Engineer: The target is the CRISPR-associated endoribonuclease Cas2 from an unclassified Cetobacterium.

Target sequence: MKIVVSYDIIENKKRQKVIDILEGYGFLRVQKSVFLGDIKIRKVRELLFELSGVIDLEKDALCILNICEKCYGKGIFISKNMNYKMIEEEFFII

Starting minibinder: SNNPFALYYALRAWVILAAQDPDVTADDLELFIGDVRRILRKIQRELRKALRRGDSRRTIRMIRAHVRSNRRMLRAVKAQLAEVRAQ

The two are predicted to dock like this:
Amino acid sequence: MKIVVSYDIIENKKRQKVIDILEGYGFLRVQKSVFLGDIKIRKVRELLFELSGVIDLEKDALCILNICEKCYGKGIFISKNMNYKMIEEEFFII
Amino acid sequence: SNNPFALYYALRAWVILAAQDPDVTADDLELFIGDVRRILRKIQRELRKALRRGDSRRTIRMIRAHVRSNRRMLRAVKAQLAEVRAQ
């Protein structure tokens, strides 16, 4: 399944740990706090358990969007910053 | 990681995502049923502790809501497992 994970995490050490976890599951970092992944449902279980051990539900937020197969790769990314070139297979960059 | 309420939200998120995944297997759902049962047991222990401590009515009500929601989640996952096995 294809999902977008986005977060708002206040504490820097926790934020870095979440980044390391998401990258460890093969997620692509598309913005500072926005990750895109293609992941099997059993691996999503493991991911969610790891993230729940780090996030403070009183102060932080986690957002998960399931991307339907027909919609995947049809998103628009607007930037002239060449650092976003790495995501050109996943987005229409304009 | 030992906070059963944080684990409850992780399980709830997973149930929602699994309901959207046409490729979910019976083995995946059986694994999740075990997780839901384990978390339900932990939340029920927290309820007993809160009652023993004399926690507020608001706190007790909140924990009881989590027990009810966990039981609903368990029923929903079991129903999904039955559907998957019937295919």
């Amino acid at each position: 399944m294809k999902i977008v994970v986005s977060y708002d995490i206040i504490e820097n050490k926790k934020r870095q740990k979440v980044i390391d976890i998401l990258e460890g599951y093969g997620f692509l970092r598309v913005q500072k706090s926005v990750f895109l992944g293609d992941i099997k449902i059993r691996k999503v279980r493991e991911l969610l358990f790891e993230l729940s051990g780090v996030i403070d539900l009183e102060k932080d937020a986690l957002c998960i969007l399931n991307i339907c197969e027909k919609c995947y790769g049809k998103g628009i990314f607007i930037s002239k910053n060449m650092n976003y070139k790495m995501i050109e297979e996943e987005f229409f960059i304009i | 990681s030992n906070n059963p309420f944080a684990l409850y939200y992780a399980l709830r998120a997973w149930v929602i995502l699994a309901a959207q995944d046409p490729d979910v297997t019976a083995d995946d759902l059986e694994l999740f049923i075990g997780d839901v049962r384990r978390i339900l047991r932990k939340i029920q222990r927290e309820l007993r502790k809160a009652l023993r401590r004399g926690d507020s009515r608001r706190t007790i009500r909140m924990i009881r809501a989590h027990v009810r929601s966990n039981r609903r989640m368990l029923r929903a996952v079991k129903a999904q497992l039955a559907e998957v096995r019937a295919q």

Analyst: Every structure and effect here is computed, and none comes from a binding measurement.

Engineer: What does L31E do in the binder's second helix?

Analyst: Predicted affinity is about the same, so the baseline stays. L31 rests against the target's R42 and R45, and glutamate forms salt bridges with both. The charge pairing may simply offset the lost hydrophobic packing.

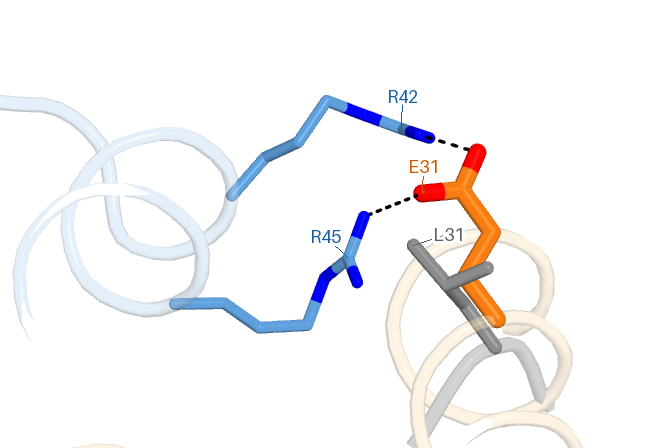
L31E beside R42 and R45, with the old side chain gray, the new one orange and target residues blue. In every panel, a dashed line is a polar contact in that particular model; a bond that most other predictions lack is treated as absent in the text.

Engineer: And D35F, one turn along?

Analyst: The predicted effect is strongly negative. D35 pairs with the target's R45 and lies against its F49. Phenylalanine yields no reliable binding arrangement, plausibly because it is both uncharged and much larger.

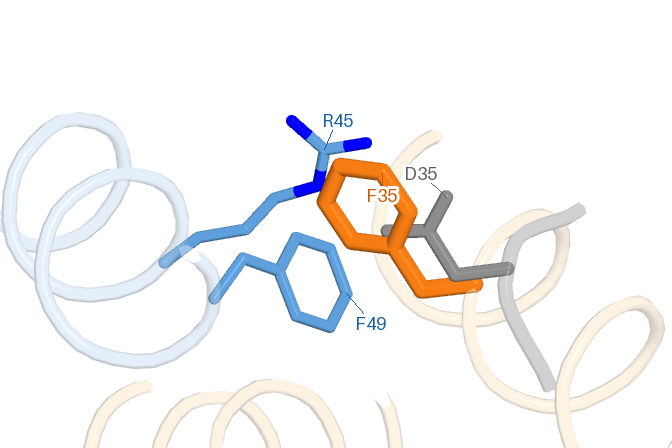
D35F laid onto the earlier design's pose, with target R45 and F49.

Engineer: What about A6F in the first helix?

Analyst: Predicted affinity is far lower. The alanine only grazes the target's S52 and L57. With a ring there, the binder cannot be placed with confidence, which suggests limited room.

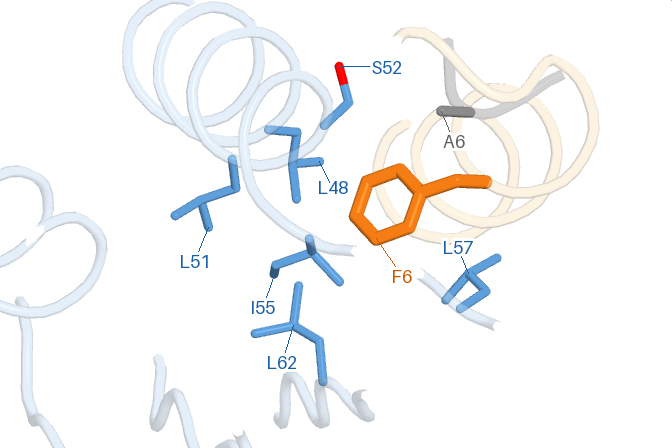
A6F with target residues including L48, S52, I55 and L57.

Engineer: How does A13Y fare?

Analyst: Its predicted effect is also very negative. A13 just brushes the target's L48, and the tyrosine variant has no dependable docking. A small residue may let the helix lie close here.

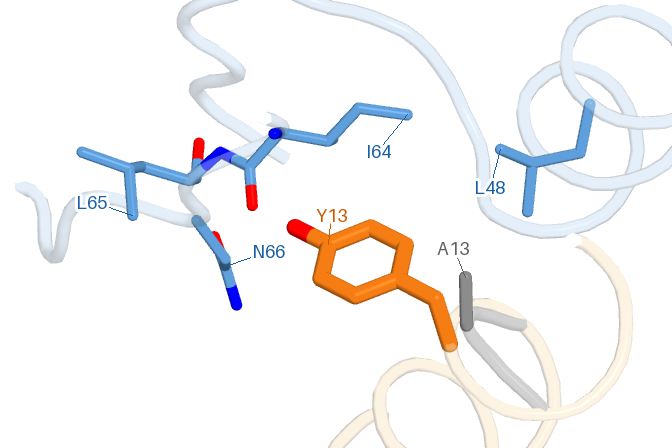
A13Y with target L48, I64, L65 and N66.

Engineer: The next step is D28V, in the second helix.

Analyst: Predicted affinity is much lower. D28 forms a salt bridge with the target's R42, which valine cannot do. The complex becomes uncertain, so that charge pair probably helps anchor it.

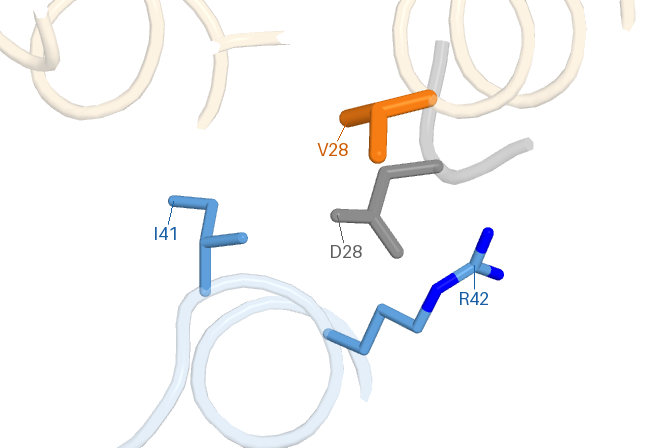
D28V beside target I41 and R42.

Engineer: What happens with L11V?

Analyst: Predicted affinity is higher, and this becomes the baseline. L11 lies against the target's F49, while the shorter valine makes no consistent contact. The binder's A10 also loses F49, and its A6 settles onto the target's L57. Less bulk may let the first helix seat differently.

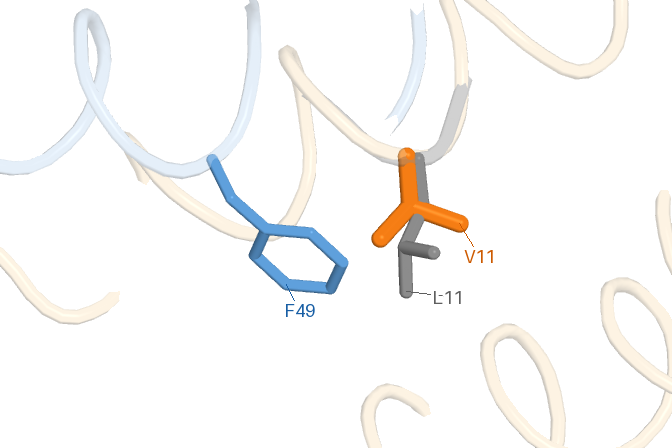
L11V beside target F49.

Engineer: With V11 in place, what about F32Y in the second helix?

Analyst: The predicted effect is sharply negative. F32 nestles against the target's I41 and R45, whereas tyrosine only skims I41. The added hydroxyl seems a poor fit for a spot lined by nonpolar side-chain carbons.

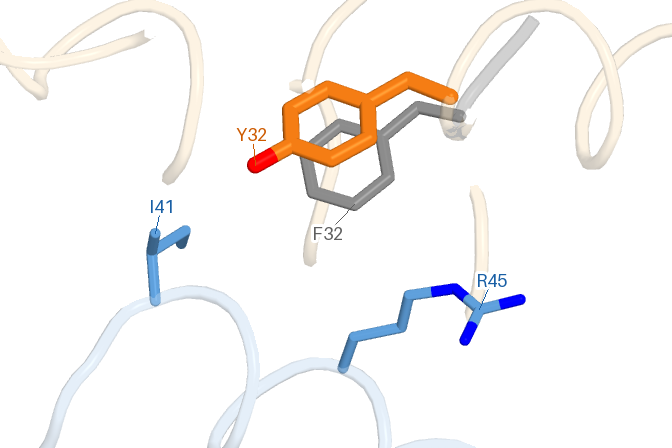
F32Y with target I41 and R45.

Engineer: And A6M?

Analyst: Predicted affinity is lower. Alanine touches the target's L57, and methionine reaches S52 and I55 as well, so more contact is no guarantee of a gain. Together with A6F, this suggests that the position prefers a small side chain.

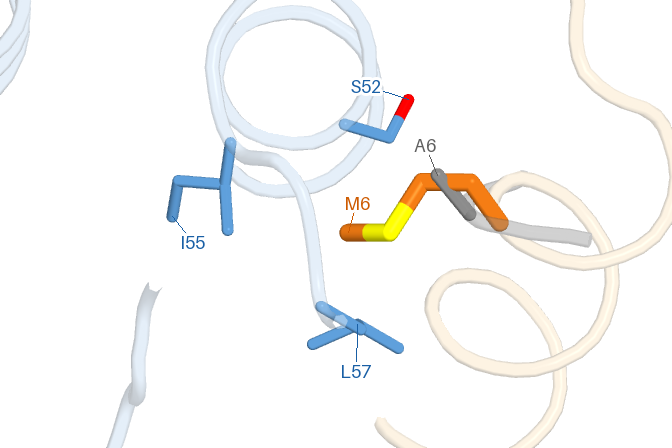
A6M with target S52, I55 and L57.

Engineer: What does N70L do in the third helix?

Analyst: The predicted effect is neutral, and the baseline stands. Neither side chain has lasting contact with the target. The binder's A6 slips off the target's L57, at no apparent cost.

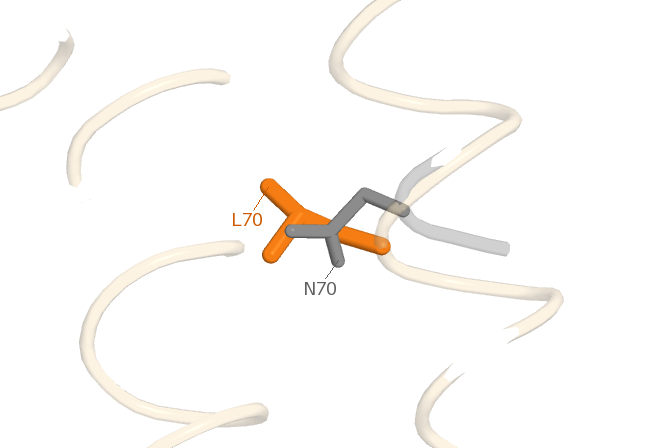
N70L, with no target residue close enough to show.

Engineer: How about D21R, in the loop after the first helix?

Analyst: Predicted affinity is far lower. D21 sits at the edge of the target's M1 and I41, and arginine leaves the docking unresolved. Its length or positive charge may be unwelcome on this basic surface, though such faint contacts cannot settle the cause.

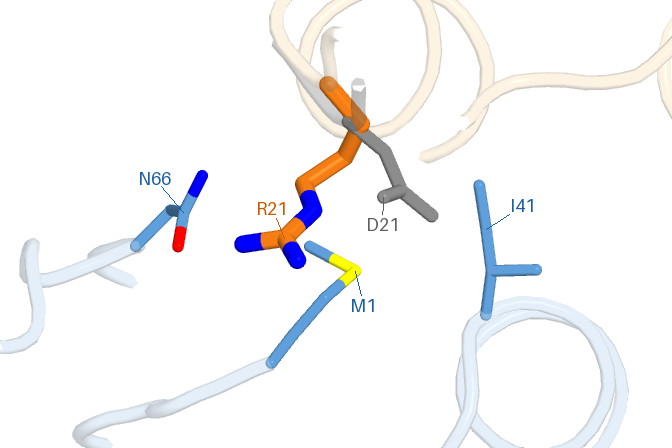
D21R with target M1, I41 and N66.

Engineer: And L31R?

Analyst: The predicted effect is heavily negative. In this baseline L31 leans on the target's R45, and arginine gives no trustworthy complex. Since glutamate is tolerated here, repulsion from the target's R42 and R45 is a likely reason.

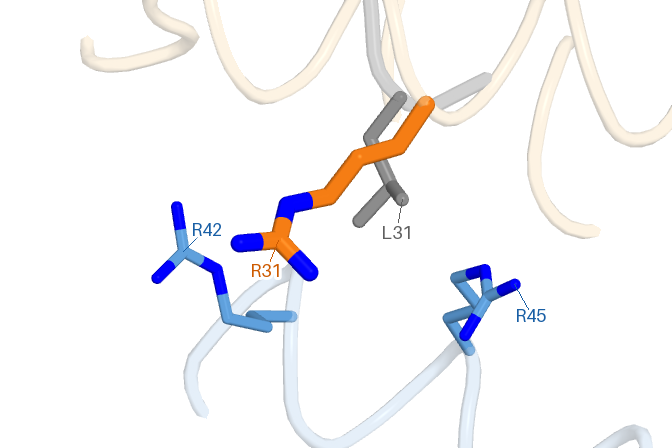
L31R beside target R42 and R45.

Engineer: What does D35Q give?

Analyst: Much lower predicted affinity. The aspartate both touches the target's R45 and pairs with its charge. Glutamine is polar but neutral and longer, and no convincing arrangement emerges.

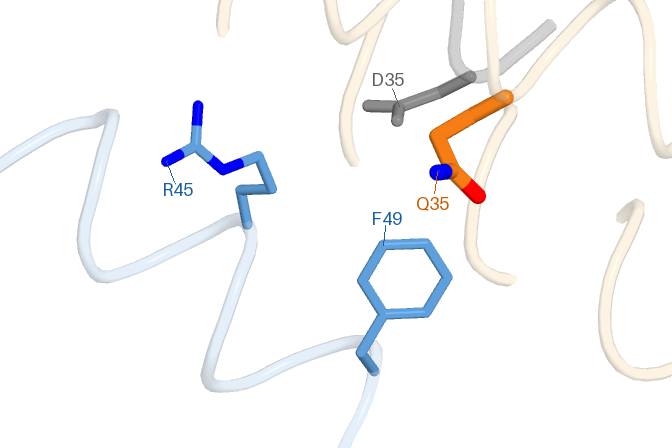
D35Q with target R45 and F49.

Engineer: What about D35E, which keeps the charge?

Analyst: Predicted affinity is again far lower. Glutamate could in principle replace the salt bridge to the target's R45, yet the binder's placement becomes unreliable. Charge alone seems insufficient, and all three substitutions here are larger than aspartate.

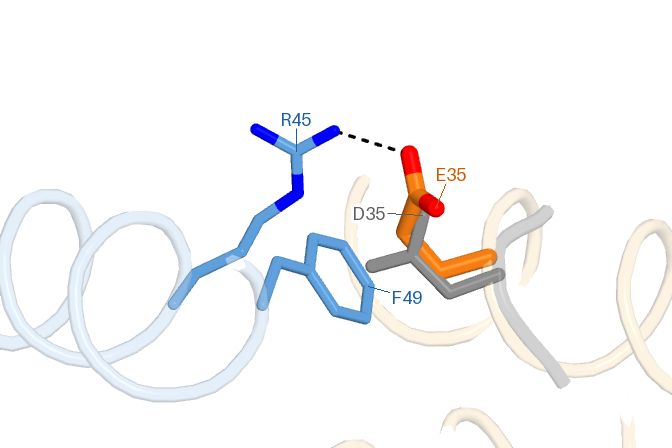
D35E with target R45 and F49.

Engineer: How does A18V do in the first helix?

Analyst: The predicted effect is strongly negative. A18 fits against the target's I41, and with valine the docking is no longer well defined. A branched side chain may crowd that contact, and valine also suits helices less well.

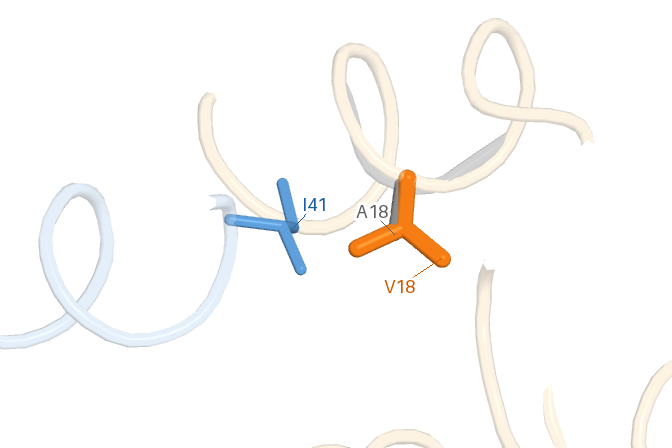
A18V beside target I41.

Engineer: And Q20A, near the end of that helix?

Analyst: Predicted affinity is much lower. Q20 makes a hydrogen bond with the target's N66, which alanine scarcely reaches. That polar link appears to matter considerably.

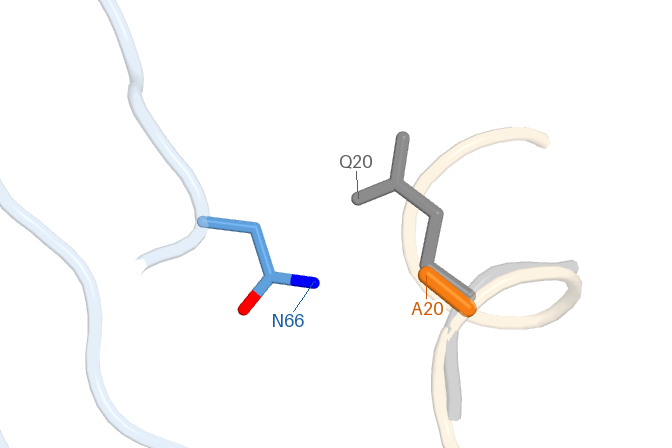
Q20A beside target N66.

Engineer: What about H66M in the binder's third helix?

Analyst: The predicted effect is positive, so M66 joins V11 in the baseline. Neither histidine nor methionine stays in touch with the target, so the contacts do not explain the gain. An effect on the binder's own fold is possible.

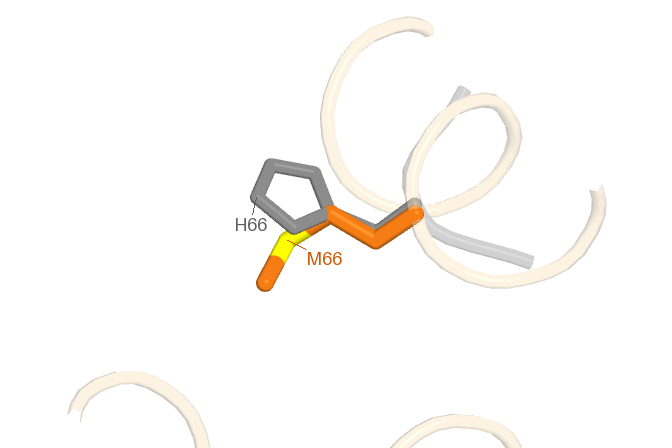
H66M, with no target residue near enough to be drawn.

Engineer: The next step is W14L, in the first helix.

Analyst: Predicted affinity is higher, and L14 is carried forward. In the baseline, tryptophan spreads across the target's R45, L48 and F49, while leucine sits against I41 and R45. The binder's A13 now meets the target's L48, and binder A10 and D35 meet target F49. Removing the large ring may let these small neighbors close in.

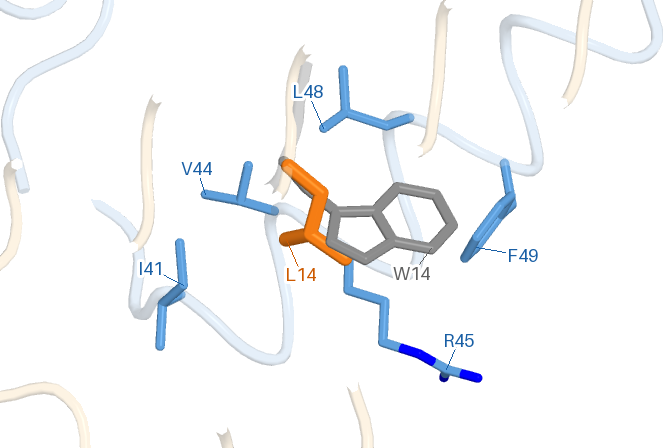
W14L with target I41, V44, R45, L48 and F49.

Engineer: What does V24T do, in the loop between the first two helices?

Analyst: Predicted affinity is essentially unchanged, so valine stays. These similarly shaped residues both just brush the target's I41. The binder's D21 gains contact with the target's M1, without evident benefit.

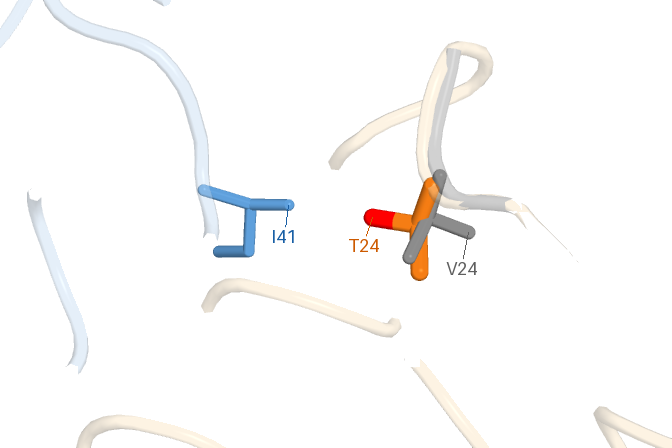
V24T beside target I41.

Engineer: And D35E on the baseline that now carries M66 and L14?

Analyst: The predicted effect is negative, though less severe than before. Glutamate keeps the salt bridge to the target's R45 and the packing against R45 and F49. The binder's R38 even loses its close like-charge encounter with that arginine. These contacts do not account for the drop, but the shorter aspartate may fit the spacing better.

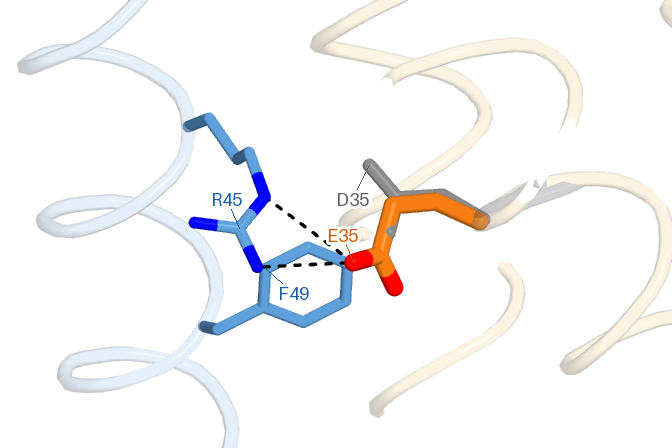
D35E in the L14 background, with target R45 and F49.

Engineer: Which design comes out best overall?

Analyst: The one combining L11V, H66M and W14L. Its predicted affinity is far higher than the starting design's, and its interface is modelled with confidence.

Final sequence: SNNPFALYYAVRALVILAAQDPDVTADDLELFIGDVRRILRKIQRELRKALRRGDSRRTIRMIRAMVRSNRRMLRAVKAQLAEVRAQ

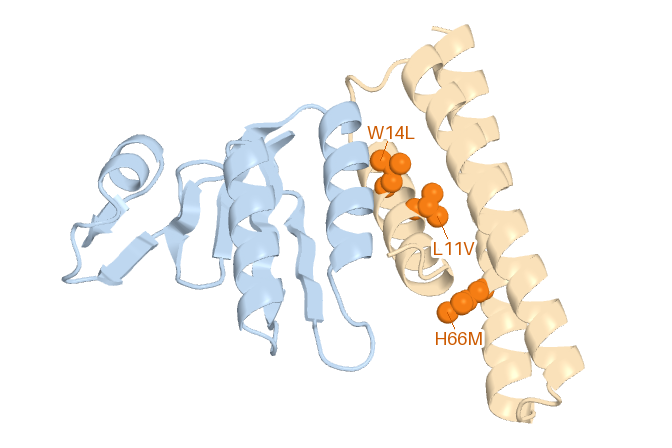
The whole final complex, with the target pale blue, the binder pale orange and side chains that differ from the start as orange spheres.

Engineer: So what does this target want from a binder?

Analyst: The predictions favor a first helix with small or moderate nonpolar side chains facing the target's I41, L48, F49 and L57. That means alanine at binder positions 6, 10, 13 and 18, leucine at 14, and valine at 11, which does touch target F49 in the final model. Binder L7, Y9 and L17 extend this surface, though they are untested, as is A10. Binder Q20 supplies the hydrogen bond to target N66.

On the second helix, the predictions favor aspartates at 28 and 35, paired with the target's R42 and R45, and phenylalanine at 32 against target I41 and R45. Binder position 31 accepts leucine or glutamate. Away from the interface, methionine is preferred to histidine at binder position 66.

The changes to avoid in the binder are added bulk at 6, 13 or 18, arginine at 21 or 31, a hydroxyl on F32, loss of the D28 charge or the Q20 amide, and any lengthening of D35, even with its charge preserved.